# Editing an antibody Fv against a nucleoside phosphorylase

The target was pyrimidine/purine nucleoside phosphorylase from Acinetobacter baylyi.

Target (residues written without a prefix): MSSAQFDHVTVIKKSNVYFGGLCISHTVQFEDGTKKTLGVILPTEQPLTFETHVPERMEIISGECRVKIADSTESELFRAGQSFYVPGNSLFKIETDEVLDYVCHLEG

Starting Fv (heavy chain H: and light chain L:, each numbered sequentially): VH: EVQLVESGGGLVKPGGSLRLSCAASGFTFSKYKMHWVRQTPEKRLEWVATIFINPGTTYFPDSVKGRFTISRDNAKNSLYLQMNSLRAEDTAVYYCARNLPLGPGMSGYVMDVWGQGTTVTVSS VL: DIVMTQTPLSLSVTPGQPASISCKSSQRLLFFNDKYLLNWYLQKPGQSPQLLIYYASNRASGVPDRFSGSGSGTDFTLKISRVEAEDVGVYYCMQTVYDPPTFGGGTKVEIK

Predicted structure:
């Protein structure tokens, strides 16, 4: 069960902007040096591809998305409260028909 | 002294198979995303395949998907392209290419080192 | 697939003079983390392609500063401030923001 909030974090002011603004996130840094991103993806007309450098867990906070992980040809559905895992040095393709809120947990 | 050397090209009939190899030297091969790119007789460049550092992850354009397989052997510093069900339109010079190391939060196919190429001719 | 259209198809340049090559995409290349994912390659006669510019404006290692790239959206430009004999060859742009990544048709640069 995930908490609805993060406490005592540093928020990096400069946003991360991808695909011309279809995906926007902010990085938060915890006292132990770990980082996460909190972001929003707007409705997509085609899948958005994100490459990973370290393993990532994508936690869906609000909305619903369809995801192809790594080179899988099968799309999986994820809703609020669910998570998916992407290996490091790989990629995922994500699409949504609605505003999607997420937290990306960088697990490297 | 970074170097990529392709081999295995040749003349093959339509429907045939061919396996290309690319020998890498002068860098830590296992730390790089790798590509195959071909150049047609008309001098057009076409991306053909990519294999990520996590070698379970591979990608192809629709034109070769299901017919071509990309693989790597990190212990041998070697990249491979298995080409099956070859067609006349697969005739090209095939280059292996290394992807530039990208920083966190960045993406893309940026081919900073290319081999000299190996020629594949598919003809009756 | 995104079509990358280069103009001119060829150009002949007096040594020491500037040159400019245009690359246009069939749809907007949306920026990615403050960069446009658009690369330029040069293929000199008898050689394989070599990377010149990546992310629209970043020079690859060893590329002289007379080469510069710019652009946004659908319109991208490679400029050579003073063309030298070693700059002859075919220049290709490449977009890599959308699958599949695609190359332009090439621009041949010659010395007259």
């Amino acid at each position: 069960m995930s908490s609805a909030q993060f406490d005592h974090v540093t928020v990096i002011k400069k946003s991360n902007v991808y695909f011309g603004g279809l995906c926007i996130s902010h990085t938060v840094q915890f006292e132990d040096g770990t980082k996460k991103t909190l972001g929003v993806i707007l409705p997509t007309e085609q899948p958005l591809t994100f490459e990973t450098h370290v393993p990532e867990r994508m936690e869906i906070i609000s909305g619903e998305c369809r995801v192809k992980i790594a080179d899988s040809t099968e799309s999986e559905l994820f809703r609020a409260g669910q998570s998916f895992y992407v290996p490091g040095n790989s990629l995922f393709k994500i699409e949504t028909d609605e505003v999607l809120d997420y937290v990306c947990h960088l697990e490297g | 002294e970074v170097q990529l050397v392709e081999s295995g090209g040749g003349l093959v009939k339509p429907g045939g198979s061919l396996r290309l190899s690319c020998a890498a030297s002068g860098f830590t091969f296992s730390k790089y995303k790798m590509h195959w790119v071909r150049q047609t007789p008309e001098k057009r460049l076409e991306w053909v395949a990519t294999i990520f550092i996590n070698p379970g992850t591979t990608y192809f354009p629709d034109s070769v998907k299901g017919r071509f397989t990309i693989s790597r052997d990190n212990a041998k510093n070697s990249l491979y392209l298995q080409m099956n069900s070859l067609r006349a339109e697969d005739t090209a010079v095939y280059y292996c290419a290394r992807n530039l190391p990208l920083g966190p939060g960045m993406s893309g196919y940026v081919m900073d080192v290319w081999g000299q190429g190996t020629t594949v001719t598919v003809s009756s | 697939d995104i079509v990358m259209t280069q103009t001119p198809l060829s150009l002949s340049v007096t040594p020491g003079q500037p040159a400019s090559i245009s690359c246009k995409s069939s749809q907007r290349l949306l920026f990615f983390n403050d960069k446009y994912l658009l690369n330029w390659y040069l293929q000199k006669p008898g050689q394989s392609p070599q990377l010149l510019i990546y992310y629209a404006s970043n020079r690859a290692s060893g590329v002289p500063d007379r080469f510069s790239g710019s652009g946004s959206g659908t319109d991208f430009t490679l400029k050579i401030s003073r063309v030298e004999a070693e700059d002859v060859g075919v220049y290709y742009c490449m977009q890599t923001v959308y699958d599949p990544p695609t190359f332009g048709g090439g621009t041949k640069v010659e010395i007259k």

All structures and outcomes here were predicted by computation, and none was measured in an experiment.

## Trial 1

The edit H:p.Asn54Lys replaced a CDR-H2 residue that lay against the target's Asn89 and shared a backbone hydrogen bond with it. The variant ranked lower, so the starting Fv remained the working design. Lysine kept the bond but leaned on Pro87, and the lost fit against Asn89 may have mattered.

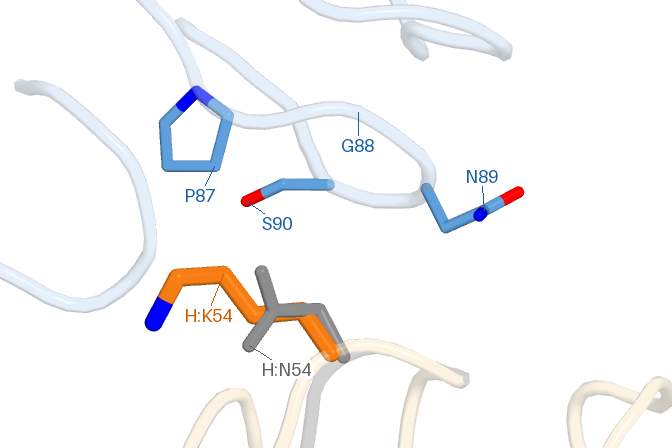
H:p.Asn54Lys near Pro87 and Asn89, with the old side chain gray, the new one orange and target residues blue. Only one of the repeated predictions is pictured each time, with dashes for its possible hydrogen bonds; only those that persist from model to model count as bonds in the text.

## Trial 2

Before H:p.Thr57Ile/H:p.Met106Tyr/L:p.Phe31Tyr, the threonine touched Ala70 and Leu91 and hydrogen-bonded to Ser90, the CDR-H3 methionine's backbone bonded to His53, and the CDR-L1 phenylalanine contacted Val17, Phe19 and Gly20. The set was predicted to bind more weakly. Hydrogen bonds to Ser90 and Gly20 disappeared, a plausible cost; isoleucine lacks threonine's hydroxyl.

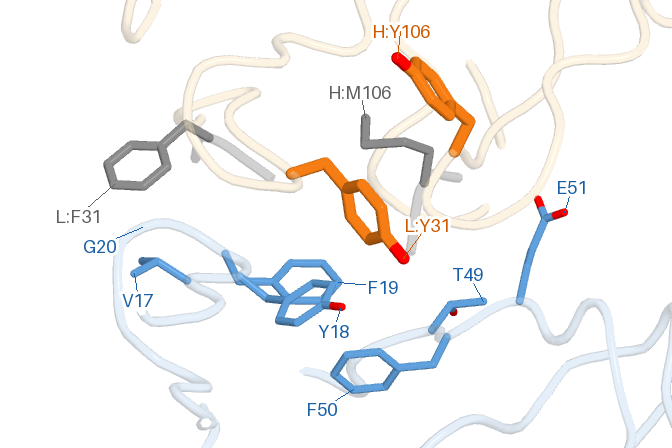
L:p.Phe31Tyr/H:p.Met106Tyr with Val17 to Gly20 and Thr49 to Glu51.

## Trial 3

In CDR-H3, H:p.Ser107Lys replaced a serine hydrogen-bonded to Glu51. It was predicted to stabilize the complex and entered the working design. Lysine still rested against Glu51 but bonded to the Thr49 backbone, suggesting that the serine's bond was replaceable.

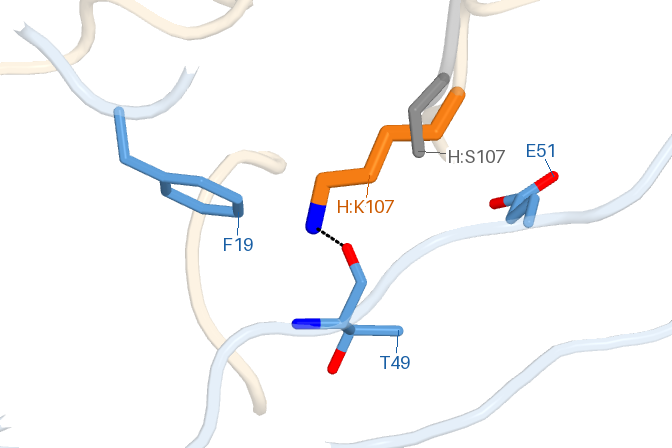
H:p.Ser107Lys with Phe19, Thr49 and Glu51.

## Trial 4

H:p.Ile53Pro/H:p.Gly105Lys/H:p.Met106Val changed an isoleucine resting on Asn89 and two CDR-H3 residues that only grazed Tyr18 and Glu51. The calculation strongly disfavored it. Although lysine gained a salt bridge with Glu56, H:Asn54 lost its hold on Gly88 and Asn89. The rigid proline next to it may have distorted CDR-H2, though this was not tested separately.

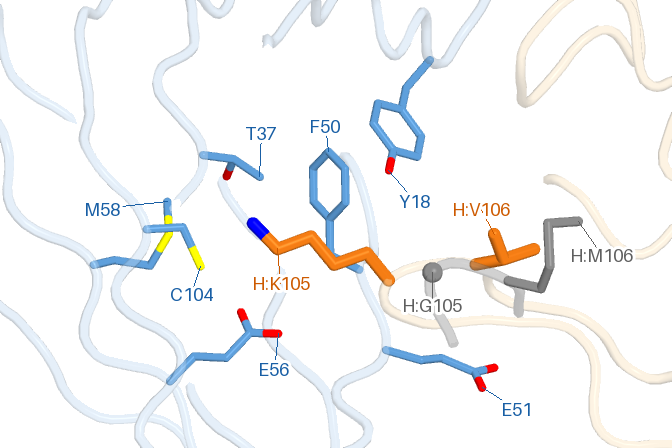
H:p.Gly105Lys/H:p.Met106Val with Phe50, Glu51, Glu56 and Cys104.

## Trial 5

L:p.Phe32Tyr/L:p.Val97Leu/L:p.Tyr98Asn altered a CDR-L1 ring lying on Asn16 and Tyr18, and two CDR-L3 residues on Phe19, the tyrosine also meeting Gln46. The ranking hardly moved, and the edits were dropped. L:Tyr32 added a hydrogen bond to Asn16 while L:Asn98 left Phe19, so gains and losses may have cancelled.

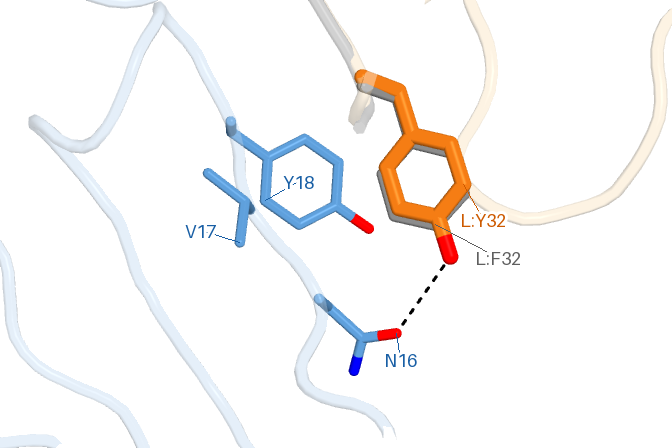
L:p.Phe32Tyr beside Asn16, Val17 and Tyr18.

## Trial 6

In H:p.Thr58Asn/H:p.Pro104Leu/L:p.Asn33Leu, the outgoing threonine had bonded to Asp71, the proline had brushed His53, and the asparagine had bonded to the Val17 backbone. The set was predicted to be tolerated, without gain, and was not kept. H:Leu104 settled against His53, while the binder's backbone supplied bonds to Asp71 and Val17, perhaps cushioning the side-chain changes.

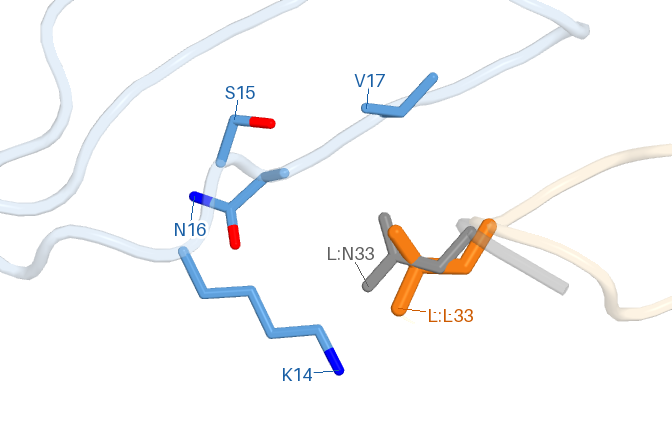
L:p.Asn33Leu alongside Lys14 to Val17.

## Trial 7

H:p.Asn54His/H:p.Thr58Arg/H:p.Gly108Tyr replaced the hydrogen-bond partners of Gly88 and Asn89, of Asp71, and of Glu51, respectively. It was predicted to destabilize the complex severely. The Gly88 bond vanished, yet arginine formed a salt bridge with Asp71 and both rings found packing. The contacts did not explain so large a drop.

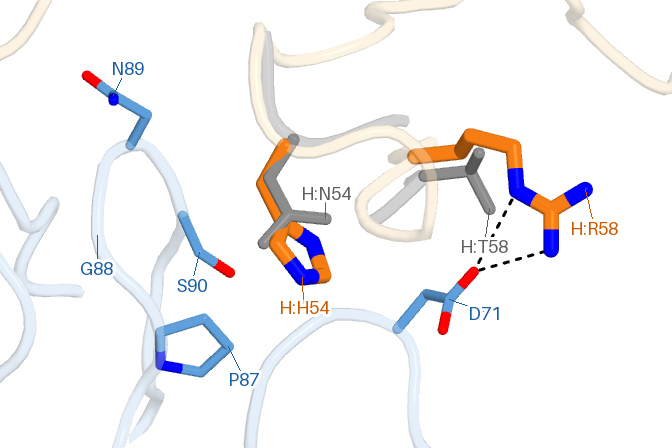
H:p.Asn54His/H:p.Thr58Arg with Asp71 and Pro87 to Ser90.

## Trial 8

H:p.Tyr59Trp/L:p.Asn33Trp/L:p.Tyr98Leu exchanged a CDR-H2 tyrosine bonded to Lys93, the asparagine bonded to Val17, and the tyrosine spanning Phe19 and Gln46. The variant ranked far lower. The tryptophans reached Leu91 and Lys14, but the Lys93 bond, the packing on Gln46 and a bond from H:Thr58 to Asp71 were lost. The bulky rings may have displaced their neighbors.

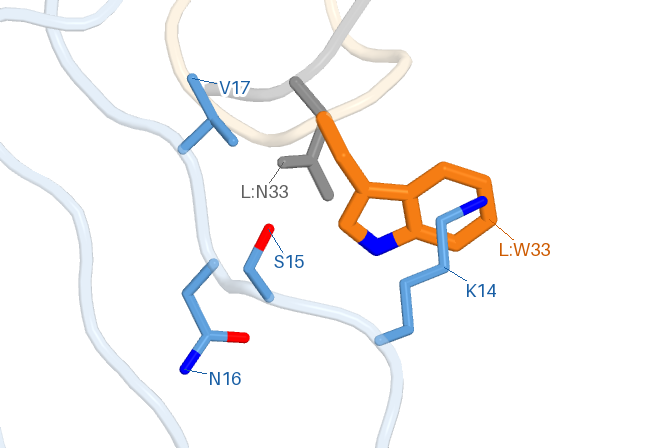
L:p.Asn33Trp beside Lys14 to Val17.

## Trial 9

H:p.Tyr59Leu/H:p.Lys107Ala/L:p.Asn33Met removed side chains that hydrogen-bonded to Lys93 and to the backbones of Thr49 and Val17, respectively. Predicted to bind more tightly, this became the working design. Leucine met Leu91, alanine stayed against Glu51, and methionine covered Asn16 and Tyr18 while keeping its backbone bond to Val17. Nonpolar packing may have served better than polar bonds that compete with water.

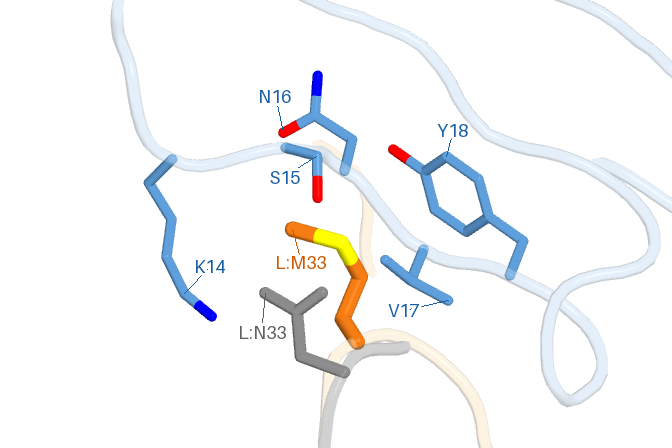
L:p.Asn33Met with Asn16, Val17 and Tyr18.

## Trial 10

H:p.Gly105Arg/L:p.Phe31Tyr/L:p.Met33Asn changed a glycine skimming Tyr18, the ring on Val17 and Gly20, and the methionine on Asn16 and Tyr18. The calculation had no clear preference, so the working design stood. Arginine made only glancing contacts, tyrosine shifted onto Tyr18 and Phe19, and asparagine bonded to the Ser15 and Val17 backbones, possibly offsetting lost packing.

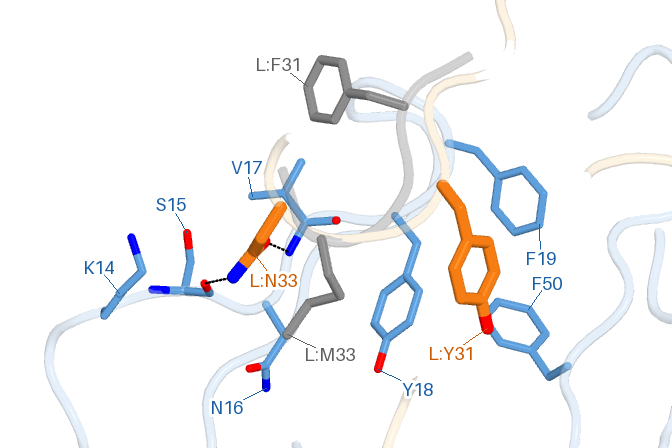
L:p.Phe31Tyr/L:p.Met33Asn with Lys14 to Phe19 and Phe50.

## Trial 11

H:p.Phe52Leu/H:p.Thr58Arg/H:p.Ala107Asp replaced a CDR-H2 ring nestled among Glu51, Asn89, Ser90 and Leu91, the threonine bonded to Asp71, and the alanine against Glu51. It was predicted to be highly damaging. The complex could not be modelled reliably, so repulsion between the new aspartate and Glu51, or a gap left by the ring, remained conjecture.

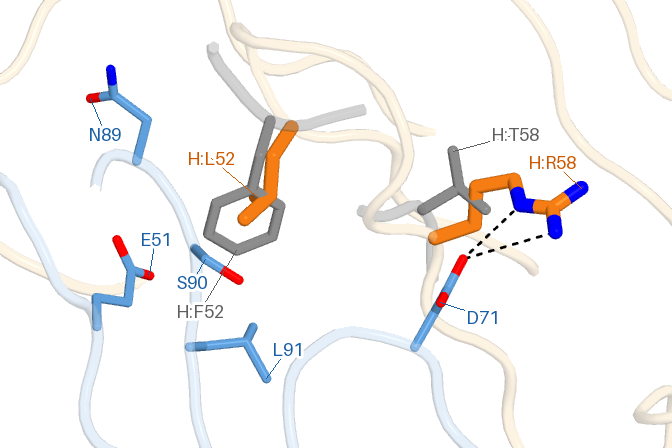
H:p.Phe52Leu/H:p.Thr58Arg with Glu51, Asp71 and Asn89 to Leu91.

## Trial 12

L:p.Phe32Tyr alone added a hydroxyl to the ring lying on Tyr18 and Phe19. It ranked about level with the working design and was not retained. Tyrosine touched the same two residues, suggesting that the hydroxyl contributed little in this setting.

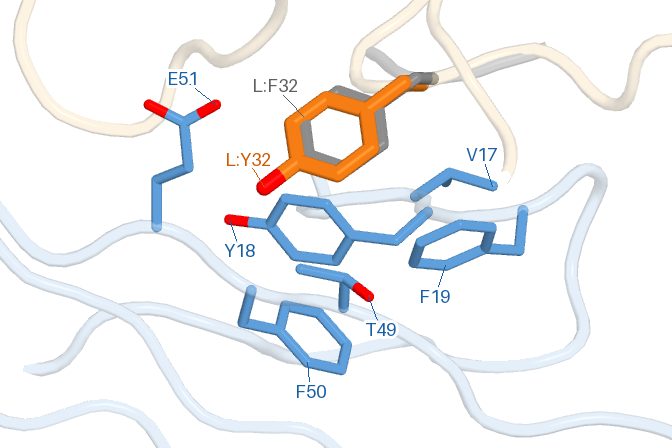
L:p.Phe32Tyr with Tyr18, Phe19, Phe50 and Glu51.

## Trial 13

L:p.Leu30Val/L:p.Tyr98Leu/L:p.Asp99Gln shrank two side chains on Phe19 and neutralized the CDR-L3 aspartate paired with Lys93. Much weaker binding was predicted. Valine still reached Phe19, but L:Leu98 kept only Gln46, and glutamine scarcely met Lys93. Losing both the salt bridge and aromatic packing probably contributed.

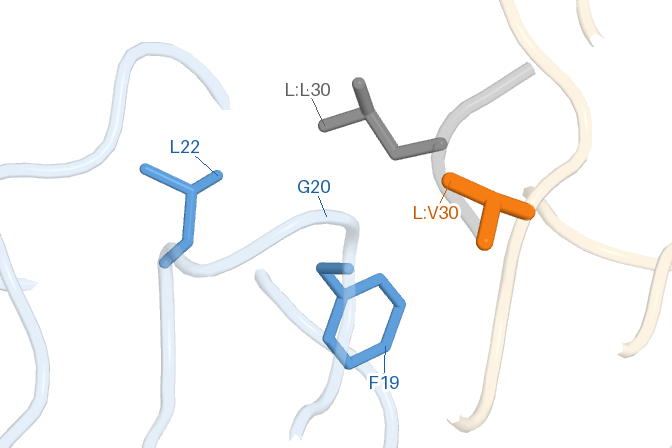
L:p.Leu30Val near Phe19, Gly20 and Leu22.

## Trial 14

H:p.Leu59Tyr/L:p.Phe32Tyr/L:p.Met33Asn changed the leucine on Leu91, the ring on Tyr18 and Phe19, and the methionine on Asn16 and Tyr18. It was disfavored by the calculation. H:Tyr59 bonded to the Ala70 and Asp71 backbones, but H:Asn54 let go of Gly88 and Asn89. Comparison with trial 12 pointed to the two reversions, taken together, as the likely cause.

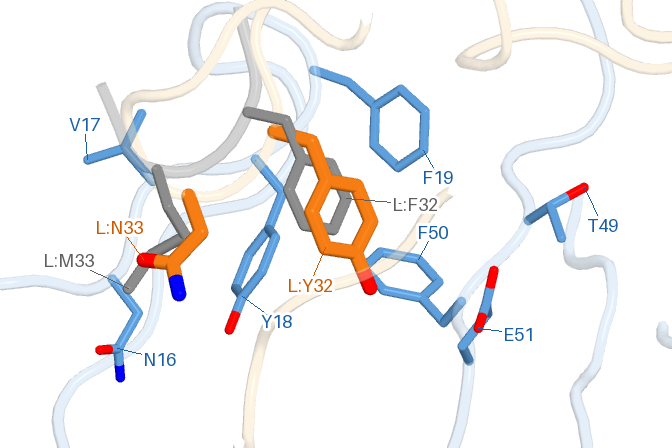
L:p.Phe32Tyr/L:p.Met33Asn with Asn16 to Phe19 and Phe50.

## Trial 15

H:p.Met106Glu/L:p.Phe31Gln/L:p.Phe32Tyr replaced a methionine at the fringe of Glu51 and two rings that together covered Val17 to Gly20. The set was predicted to be advantageous and was carried forward. Glutamate remained peripheral, glutamine preserved the backbone bonds to Phe19 and Gly20, and tyrosine added Phe50 packing and a bond to the Glu51 backbone. Since tyrosine alone had made little difference, its companions may have helped it settle more deeply.

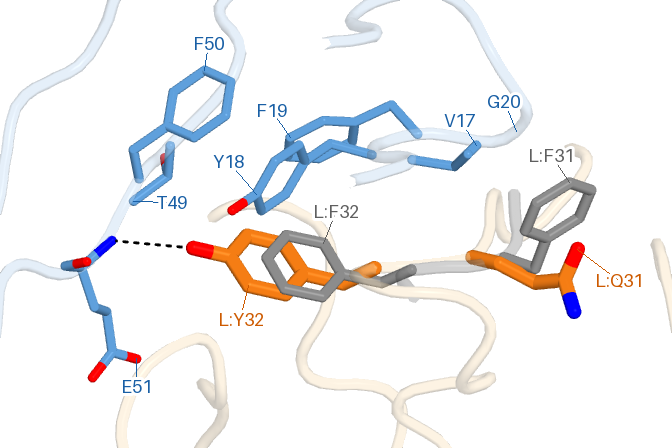
L:p.Phe31Gln/L:p.Phe32Tyr with Val17 to Gly20, Phe50 and Glu51.

## Trial 16

H:p.Phe52Asn/H:p.Thr58Lys/L:p.Asp99Trp exchanged the ring between Glu51 and Asn89 to Leu91, the threonine bonded to Asp71, and the aspartate paired with Lys93. It was predicted to destabilize the complex greatly. Asparagine held only Asn89, lysine hardly reached Asp71, and tryptophan lay against Lys93 without a charge to pair with it. Several anchors had apparently weakened at once.

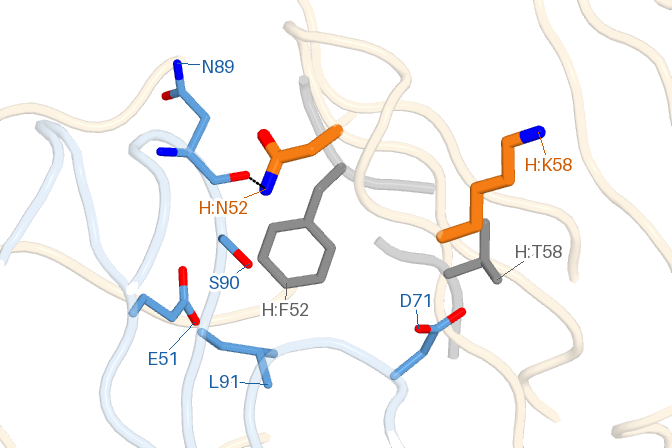
H:p.Phe52Asn/H:p.Thr58Lys with Glu51, Asp71 and Asn89 to Leu91.

## The final design

The best design, from trial 15, ranked far higher than the start and had a confidently predicted interface. It carried H:p.Tyr59Leu/H:p.Met106Glu/H:p.Ser107Ala and L:p.Phe31Gln/L:p.Phe32Tyr/L:p.Asn33Met.

Final sequence: VH: EVQLVESGGGLVKPGGSLRLSCAASGFTFSKYKMHWVRQTPEKRLEWVATIFINPGTTLFPDSVKGRFTISRDNAKNSLYLQMNSLRAEDTAVYYCARNLPLGPGEAGYVMDVWGQGTTVTVSS VL: DIVMTQTPLSLSVTPGQPASISCKSSQRLLQYMDKYLLNWYLQKPGQSPQLLIYYASNRASGVPDRFSGSGSGTDFTLKISRVEAEDVGVYYCMQTVYDPPTFGGGTKVEIK

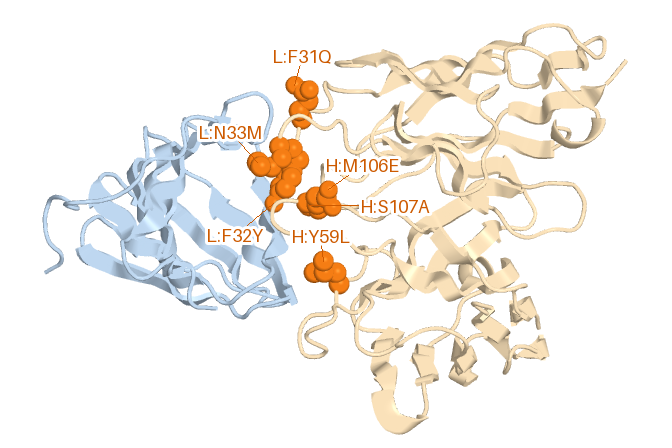
The final complex, with the target pale blue, the binder pale orange and side chains that differ from the start as orange spheres.

## What this target wants from a binder

On the light chain, the predictions favored CDR-L1 backbone bonds to Val17, Phe19 and Gly20, with nonpolar or aromatic packing around Tyr18 and Phe19 from L:Leu30, L:Tyr32, L:Met33, L:Val97 and L:Tyr98. L:Tyr32 was part of a gain only alongside L:Gln31 and H:Glu106. The acidic L:Asp99 complemented Lys93.

On the heavy chain, the favored designs kept H:Lys33 paired with Glu51, the aromatic H:Phe52, and the small polar H:Asn54, H:Thr57 and H:Thr58 bonded to Gly88 through Ser90 and to Asp71. Compact nonpolar H:Leu59 and H:Ala107 were favored jointly with L:Met33.

The predictions argued against disturbing these anchors: every variant that replaced H:Phe52, H:Asn54 or L:Asp99, or put a long basic residue in place of H:Thr58, ranked lower. Most carried several edits, so individual blame remained uncertain. New salt bridges did not rescue variants that lost established contacts.